The site on this target is a mixed surface. A helix presents acidic side chains beside a tyrosine, and nearby loops add prolines, a cysteine, a second tyrosine and some basic residues. A binder has to answer negative charge in one place and offer nonpolar surface in another, without crowding either. The target is a Yippee domain-containing protein from the Fusarium fujikuroi species complex, and the binder is an antibody Fv with a heavy chain (HC) and a light chain (LC).

Every structure and outcome here is computed; nothing has been measured.

Target: MCSIVTINFYCKRCGTYLGNTVEDRKCAAARLGGRNYHRRGPERRTETYRLKWTDCDDCQYEYSVYCDAIRSGISYPIPNPPFN

Starting antibody: VH: EVQLQESGPSLVKPSQTLSLTCSVTGDSFAYKMWSWIRKFPGNKLEYMGYITSLGVTLYHPSLKSRISITRDTSKNQHYLQLSSVTTEDTATYYCANGALSYWGEGTLVTVSA VL: DIVLTQSPATLSVTPGDSVSLSCRASQSVSNNLHWYQQKSHESPRLLIKYASTLVSGIPSRFSGSGSGTDFTLSINSVETEDFGMYFCQQPRTPLLTFGGGTKLEIK

The predicted pose of the binder on its target:
């Protein structure tokens, strides 16, 4: 195990924080059996990923509101940012 | 970390307008929906309504004549106004995001002569 | 409006007991059913979303099941910190509605 990576997730559409996961990632040295690559413990770092609105509870709810308005014939502004 | 904080008076007289502010920090405000919820004595929750990222509102039918939800994107705030209050409007008022996944601390508002 | 009926109104248990709380919807909400916990002097806390998805940071002793109209929140081996109010909530329609709540209290 060469690094402990915290991956933070944000909604691509609205920017809401969606949680994180922690991954243990092996480096080339670990795959080759190197002994000193963890002398001070694994490297810790952070990555950010942006997820589609379909993984965002807020955007999913807003989408359902938008769809209900359209189905009911109610005027509703064009969503911005769009639901892509 | 997202934080929501309700503010406003804790005591309101009957017939007056209840006005509350929700201040949002640590989140993208401009592109989100915001909600107001209240909890009555006796632990009953009522969804009061929302304002969308486009300013479109929905209100609980029983409140529709008395409620206004508005927002100010430049201040990262959204607002609740409830007019013509009675003692039956005594409740703890919460703001939350649209999906109700995170809530403010709540503020108790008592309507009393 | 979708009415959510929770039972029982009060559930008295000893720490270590396993319990189930019921929520029944007046019409199908598919899997659109969330569970909240509210302890004294705290805000509601989301536990389970979409009937069965455990929210990150919530203890694994909590689980949810059901679909359509009948839903269950289960707590395996209740801990003293679990006492409080539990609410179900449906997001199937734009007007969100809550159940009347179940009070989980120490016996």
């Amino acid at each position: 195990m060469c690094s402990i990576v915290t991956i933070n997730f944000y909604c691509k559409r609205c920017g809401t924080y969606l949680g994180n996961t922690v991954e243990d990632r092996k480096c080339a040295a670990a795959r080759l059996g190197g002994r000193n690559y963890h002398r001070r413990g694994p490297e810790r770092r952070t990555e950010t990923y942006r997820l589609k609105w379909t993984d965002c509870d807020d955007c999913q709810y807003e989408y359902s509101v938008y769809c209900d308005a359209i189905r009911s014939g109610i005027s509703y502004p064009i969503p911005n940012p769009p639901f892509n | 970390e997202v934080q929501l904080q309700e503010s406003g008076p804790s005591l309101v007289k009957p017939s007056q307008t209840l006005s509350l502010t929700c201040s949002v920090t640590g989140d993208s405000f401009a592109y989100k929906m915001w909600s107001w919820i209240r909890k009555f004595p006796g632990n009953k929750l009522e969804y009061m309504g929302y304002i969308t990222s486009l300013g479109v509102t929905l209100y609980h039918p029983s409140l529709k004549s008395r409620i206004s939800i508005t927002r100010d994107t430049s201040k990262n705030q959204h607002y609740l106004q409830l007019s013509s209050v009675t003692t039956e409007d005594t409740a703890t008022y919460y703001c939350a995001n649209g999906a109700l996944s995170y809530w403010g601390e709540g503020t108790l508002v008592t309507v009393s002569a | 409006d979708i009415v959510l009926t929770q039972s029982p109104a009060t559930l008295s248990v000893t720490p270590g007991d396993s319990v189930s709380l019921s929520c029944r919807a007046s019409q199908s909400v598919s899997n659109n059913l969330h569970w909240y916990q509210q302890k004294s002097h705290e805000s509601p806390r989301l536990l389970i979303k979409y009937a069965s998805t455990l929210v990150s940071g919530i203890p694994s002793r909590f689980s949810g099941s059901g679909s359509g109209t009948d839903f269950t929140l289960s707590i395996n081996s209740v801990e003293t910190e679990d006492f409080g109010m539990y609410f179900c909530q449906q997001p199937r329609t734009p007007l969100l509605t809550f159940g009347g709540g179940t009070k989980l209290e120490i016996k």

Residues are numbered sequentially along each chain, not by an antibody scheme. The acidic helix carries D57, D58, Y61, E62, V65 and D68; the loops contribute K12 to Y17 and Y76 to P81. Each mutant is compared with the parent sequence, meaning the best design so far.

### Mutant S53G in HC

Q: S53 lies in CDR-H2 and hydrogen-bonds to target E62. What happens when the mutation S53G removes its side chain?

A: The mutation is predicted to be neutral, and the parent sequence stays. G53 makes no steady contact with the target, so the hydrogen bond to E62 is gone. Since little changes overall, that bond probably contributes little by itself.

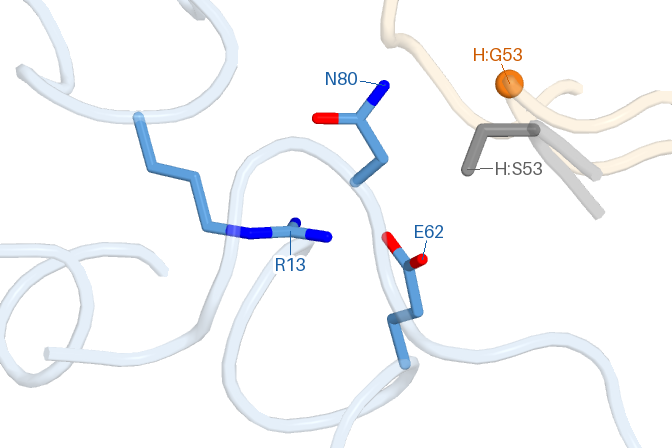
Close-up of HC S53G with target residues R13, E62 and N80; the old side chain is gray, the new one orange and the target's residues blue. Only one of the repeated predictions is pictured each time, with dashes for its possible hydrogen bonds; some don't hold up in repeat predictions, and the text doesn't count them.

### Mutant K32L/V56G in HC

Q: K32 in CDR-H1 packs against target C14, hydrogen-bonds to T16 and forms a salt bridge with D58. V56 in CDR-H2 packs on Y76 and P77. What if they become leucine and glycine together?

A: The modelled interface deteriorates severely, and the parent sequence is kept. Neither new residue can be placed reliably, so there are no new contacts to interpret. Leucine cannot replace lysine's positive charge near D58, and glycine has no side chain to cover Y76 and P77. Either loss could matter; this pair cannot separate them.

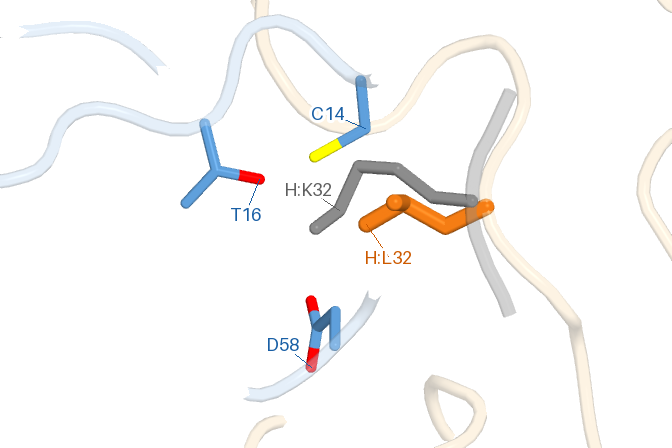
Close-up of HC K32L with target residues C14, T16 and D58.

### Mutant S53T in HC

Q: Threonine keeps the hydroxyl of serine and adds a methyl group. Does S53T suit the spot facing target E62?

A: It is predicted to be deleterious, so S53 remains. T53 still hydrogen-bonds to E62, but HC K32 loses its packing on C14. The extra bulk may be unwelcome here, which would fit with glycine being tolerated at the same position.

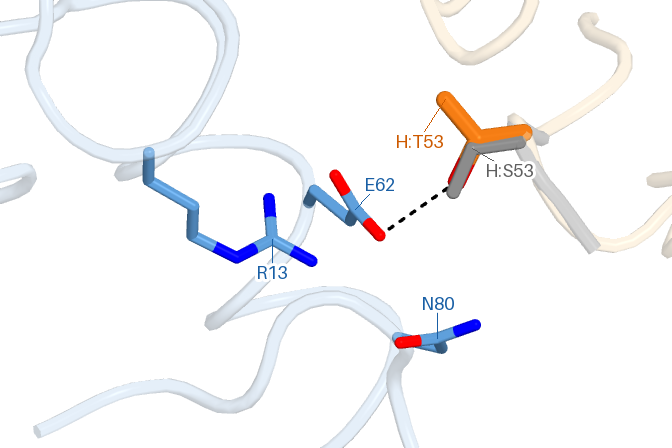
Close-up of HC S53T with target residues R13, E62 and N80.

### Mutant L54S in HC with P91F in LC

Q: HC L54, in CDR-H2, packs on target Y76 and P77. LC P91, in CDR-L3, only grazes Y61. What follows from a small polar residue at the first and an aromatic ring at the second?

A: The combined effect is predicted to be neutral, and the parent sequence carries on. S54 keeps P77 but loses Y76, while F91 now packs on Y61. HC S53 gains a hydrogen bond to R13, yet HC Y31 loses C14 and HC Y50 loses Y61. Gains and losses may offset each other, but the separate effects remain unknown.

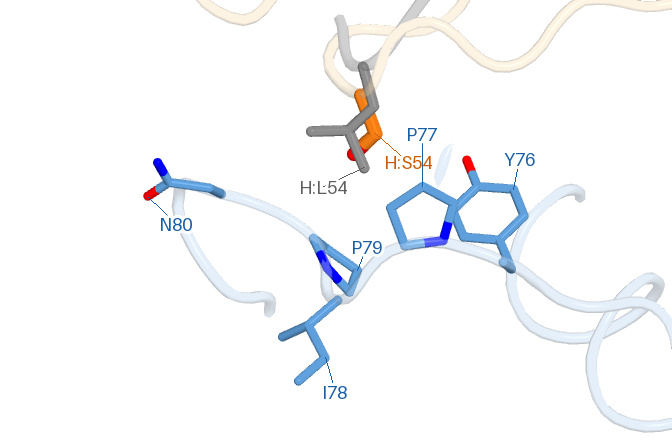
Close-up of HC L54S with target residues Y76, P77, I78, P79 and N80.

### Mutant G98Y in HC

Q: G98 sits in CDR-H3, making only slight contact with target D58 and Y61. Could a large aromatic side chain make more of this position?

A: No: the mutation is predicted to be strongly deleterious, and G98 stays. The model gives no dependable placement for Y98, so its contacts cannot be read. The likeliest reason is size, because tyrosine puts a bulky ring where glycine has no side chain.

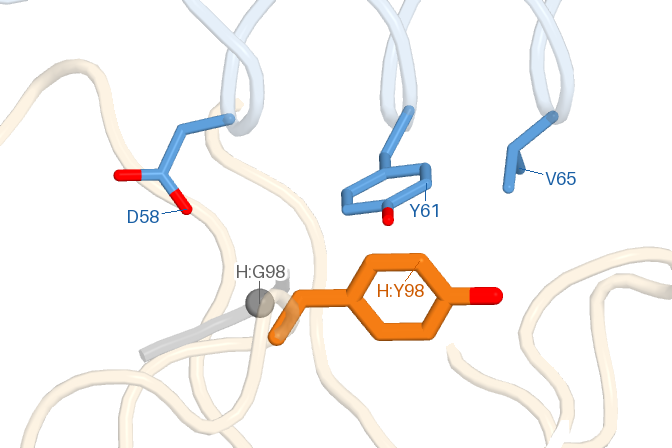
Close-up of HC G98Y with target residues D58, Y61 and V65.

### Mutant N97Q in HC

Q: N97 in CDR-H3 hydrogen-bonds to target D58 and packs against it. Glutamine has the same amide on a longer chain. Does the extra length help?

A: The modelled interface improves, and Q97 joins the parent sequence. Q97 keeps both contacts with D58 and adds a hydrogen bond to T16. HC K32 meanwhile gives up its hydrogen bond to T16 and its salt bridge with D58, packing on T16 instead. The longer side chain probably helps by reaching both target residues.

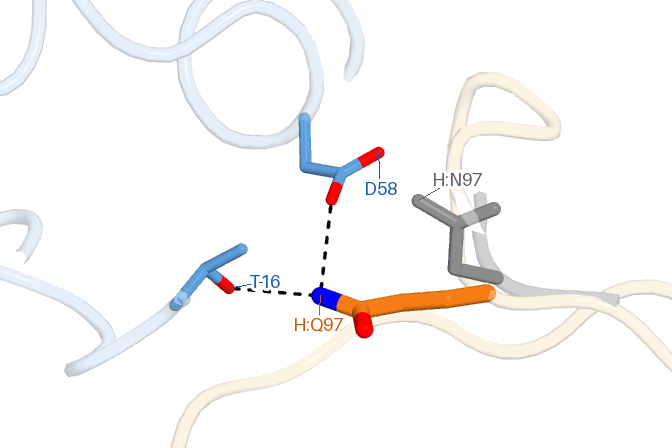
Close-up of HC N97Q with target residues T16 and D58.

### Mutant S28E/A99N in HC

Q: S28 in CDR-H1 lightly touches target C14. A99 in CDR-H3 packs on D57, D58 and Y61, and its backbone hydrogen-bonds to D58. How does the interface take glutamate and asparagine at these places?

A: Badly: the pair is predicted to be strongly deleterious and is not adopted. E28 touches C14 as lightly as serine did. N99 keeps its backbone hydrogen bond and its packing on both aspartates but loses Y61, even as LC Y50 gains packing on D57. Asparagine's polar side chain may suit the tyrosine less well than alanine does, though the share of each mutation is unresolved.

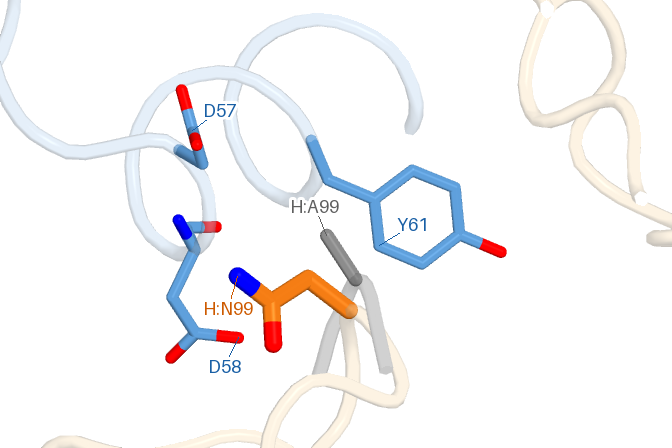
Close-up of HC A99N with target residues D57, D58 and Y61.

### Mutant K32T in HC

Q: In the current parent sequence, K32 packs on target C14 and T16. Can the shorter, uncharged threonine take over?

A: The modelled interface deteriorates severely, so K32 stays. T32 has no reliable placement, which leaves its contacts unknown. Threonine lacks both the length and the positive charge of lysine, and either could be what this position needs.

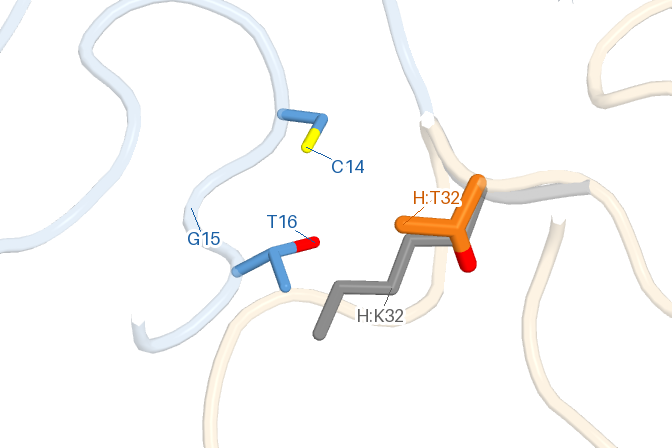
Close-up of HC K32T with target residues C14, G15 and T16.

### Mutant Y31R in HC with P91S in LC

Q: HC Y31 in CDR-H1 packs on target C14 and P81, while LC P91 has no steady contact. What do arginine and serine do in their places?

A: Together they are predicted to be beneficial, and both enter the parent sequence. R31 keeps the packing on C14 and P81, and its side chain adds a hydrogen bond to the backbone of R13. S91 still has no steady contact, while LC K49 gains packing on D57. Arginine's long, polar side chain plausibly accounts for the added bond, but the pair leaves the credit shared.

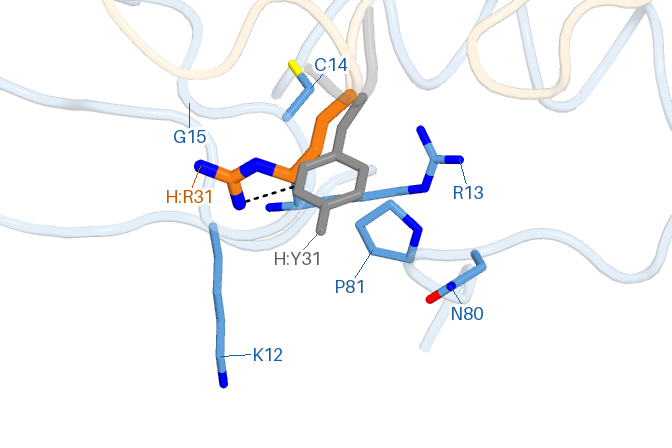
Close-up of HC Y31R with target residues K12, R13, C14, G15, N80 and P81.

### Mutant V56F in HC

Q: V56 packs on target Y76 and P77. Would a larger aromatic surface serve better?

A: It is predicted to be strongly deleterious, and V56 is retained. F56 packs on the same two residues, while HC K32 loses a hydrogen bond to the backbone of C14. Phenylalanine may simply be too large, but these contacts do not fully explain so large a drop.

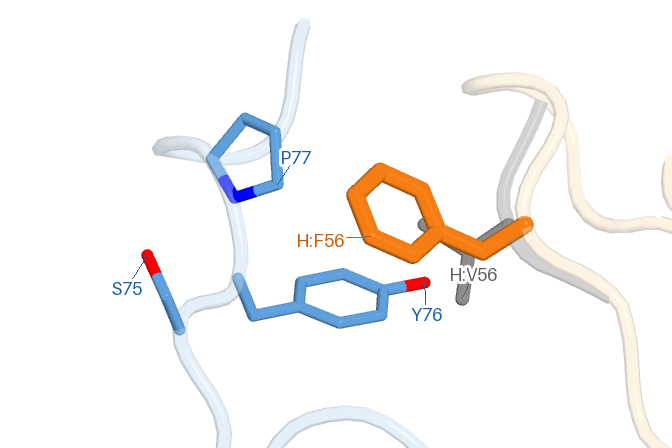
Close-up of HC V56F with target residues S75, Y76 and P77.

### Mutant G98A/L100V in HC

Q: Alanine adds only a methyl group at G98, and valine trims L100, which barely meets target D58. Is this gentler change to CDR-H3 accepted?

A: The modelled interface deteriorates, though less drastically than with G98Y, and the parent sequence stands. A98 gains packing on Y61 and HC Y102 gains T16, but V100 has no steady contact. In CDR-H2, T52 loses a hydrogen bond to Y76, the backbone of S53 loses one to E62, and L54 loses packing on P79. Even small changes in CDR-H3 may disturb its neighbors, but the pair does not show which one is responsible.

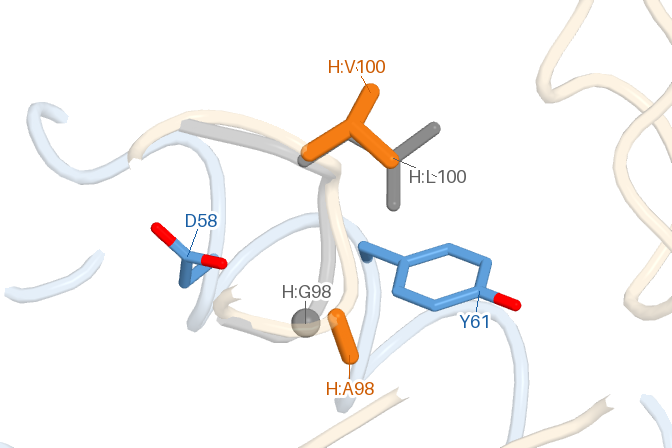
Close-up of HC G98A and L100V with target residues D58 and Y61.

### Mutant L54V in HC

Q: L54 now packs on target Y76, P77, P79 and N80. Does the smaller, still nonpolar valine hold on?

A: The mutation is predicted to be beneficial, and V54 enters the parent sequence. It keeps Y76, P77 and P79, giving up only N80, and HC S53 gains a hydrogen bond to R13. A compact nonpolar side chain seems sufficient for this tyrosine and proline surface.

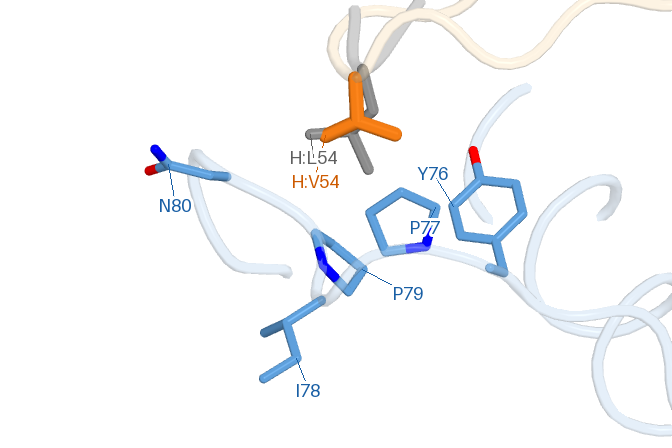
Close-up of HC L54V with target residues Y76, P77, I78, P79 and N80.

### Mutant Y50F in LC

Q: LC Y50, in CDR-L2, packs on target D57 and hydrogen-bonds to it. How much does the hydroxyl matter?

A: Apparently little: the mutation is predicted to be neutral, and Y50 is kept. F50 loses the hydrogen bond but still packs on D57. The remaining aromatic packing may be enough to hold the position.

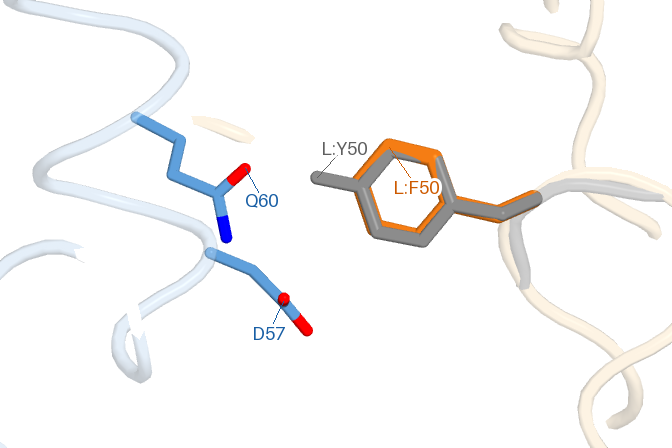
Close-up of LC Y50F with target residues D57 and Q60.

### Mutant M33I in HC

Q: M33 in CDR-H1 packs on target Y61 and E62. Is isoleucine, also nonpolar but branched, an equal substitute?

A: It is predicted to be deleterious, so M33 stays. I33 packs on the same two residues, so its own contacts do not explain the result. Nearby, HC S53 loses its hydrogen bond to R13, HC A99 trades packing on Y61 for D57, and LC K49 loses packing on D57. The branched shape may fit less easily than methionine's flexible chain.

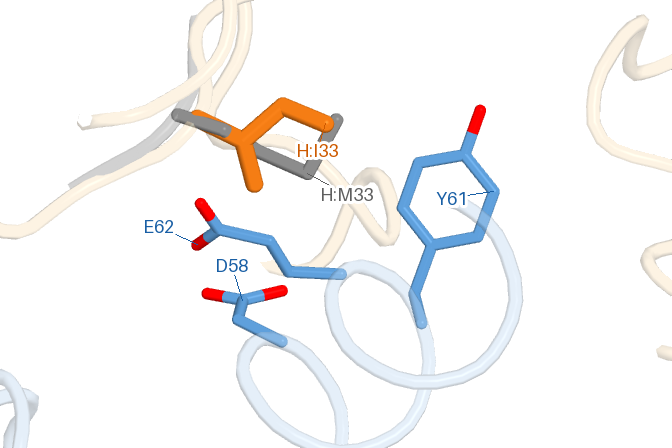
Close-up of HC M33I with target residues D58, Y61 and E62.

### Mutant G98Y in HC with Y50D in LC

Q: What if the tyrosine at HC 98 is paired with an aspartate at LC 50, facing target D57?

A: The combination is predicted to be strongly deleterious, and the parent sequence is unchanged. Y98 packs on Y61, and LC H34 and S91 gain contacts there too. Against this, D50 brings a negative charge close to D57, HC E1 loses Y17, K32 loses the backbone of C14, and M33 loses Y61. Charge repulsion is a likely contributor, but the bulk at position 98 may be another.

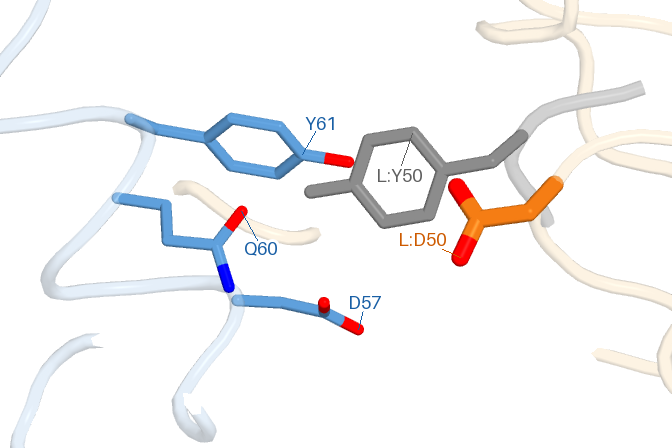
Close-up of LC Y50D with target residues D57, Q60 and Y61.

### The best design

The overall best is the parent sequence that stands after L54V. It carries N97Q, Y31R and L54V in HC and P91S in LC, and is predicted to be far better than the starting antibody.

Final antibody: VH: EVQLQESGPSLVKPSQTLSLTCSVTGDSFARKMWSWIRKFPGNKLEYMGYITSVGVTLYHPSLKSRISITRDTSKNQHYLQLSSVTTEDTATYYCAQGALSYWGEGTLVTVSA VL: DIVLTQSPATLSVTPGDSVSLSCRASQSVSNNLHWYQQKSHESPRLLIKYASTLVSGIPSRFSGSGSGTDFTLSINSVETEDFGMYFCQQSRTPLLTFGGGTKLEIK

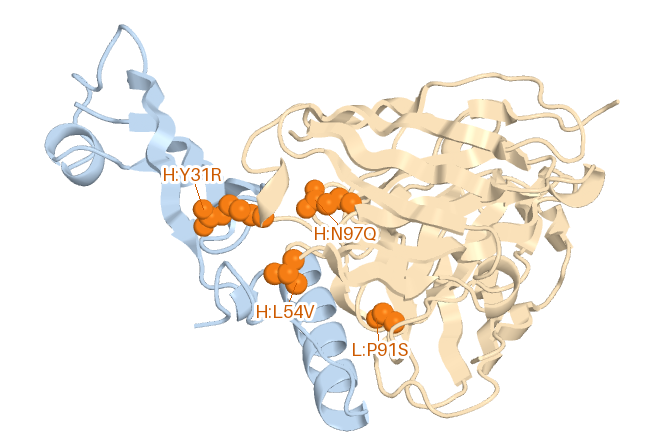
The whole final complex, with the target pale blue, the binder pale orange and the side chains that differ from the start shown as orange spheres.

### What this target wants from a binder

Q: Which positions carry the modelled interface, and what does each need?

A: The predictions favor lysine at HC 32, beside C14 and T16: threonine alone is strongly deleterious, and leucine fares as badly, though alongside V56G. Position 97 favors glutamine, long enough to reach T16 and D58. Arginine at 31 is promising against R13 and C14, although it arrives together with P91S in LC.

Against Y76 and the prolines, the predictions favor modest nonpolar side chains: valine at HC 54 and valine at HC 56, where phenylalanine is strongly deleterious. M33 is preferred over isoleucine beside Y61 and E62. At HC 53, serine or glycine is tolerated, but threonine is not favored.

On the light chain, an aromatic residue at position 50 suits D57, with or without the hydroxyl. K49 offers D57 a matching positive charge, while P94 and L96 meet Y61; none of these three is tested by mutation.

What should be avoided is bulk at HC 98, where tyrosine fails alone, and probably added negative charge facing D57. Caution also applies to alanine at HC 98 and asparagine at HC 99, which do poorly only in pairs, so their own effects remain open.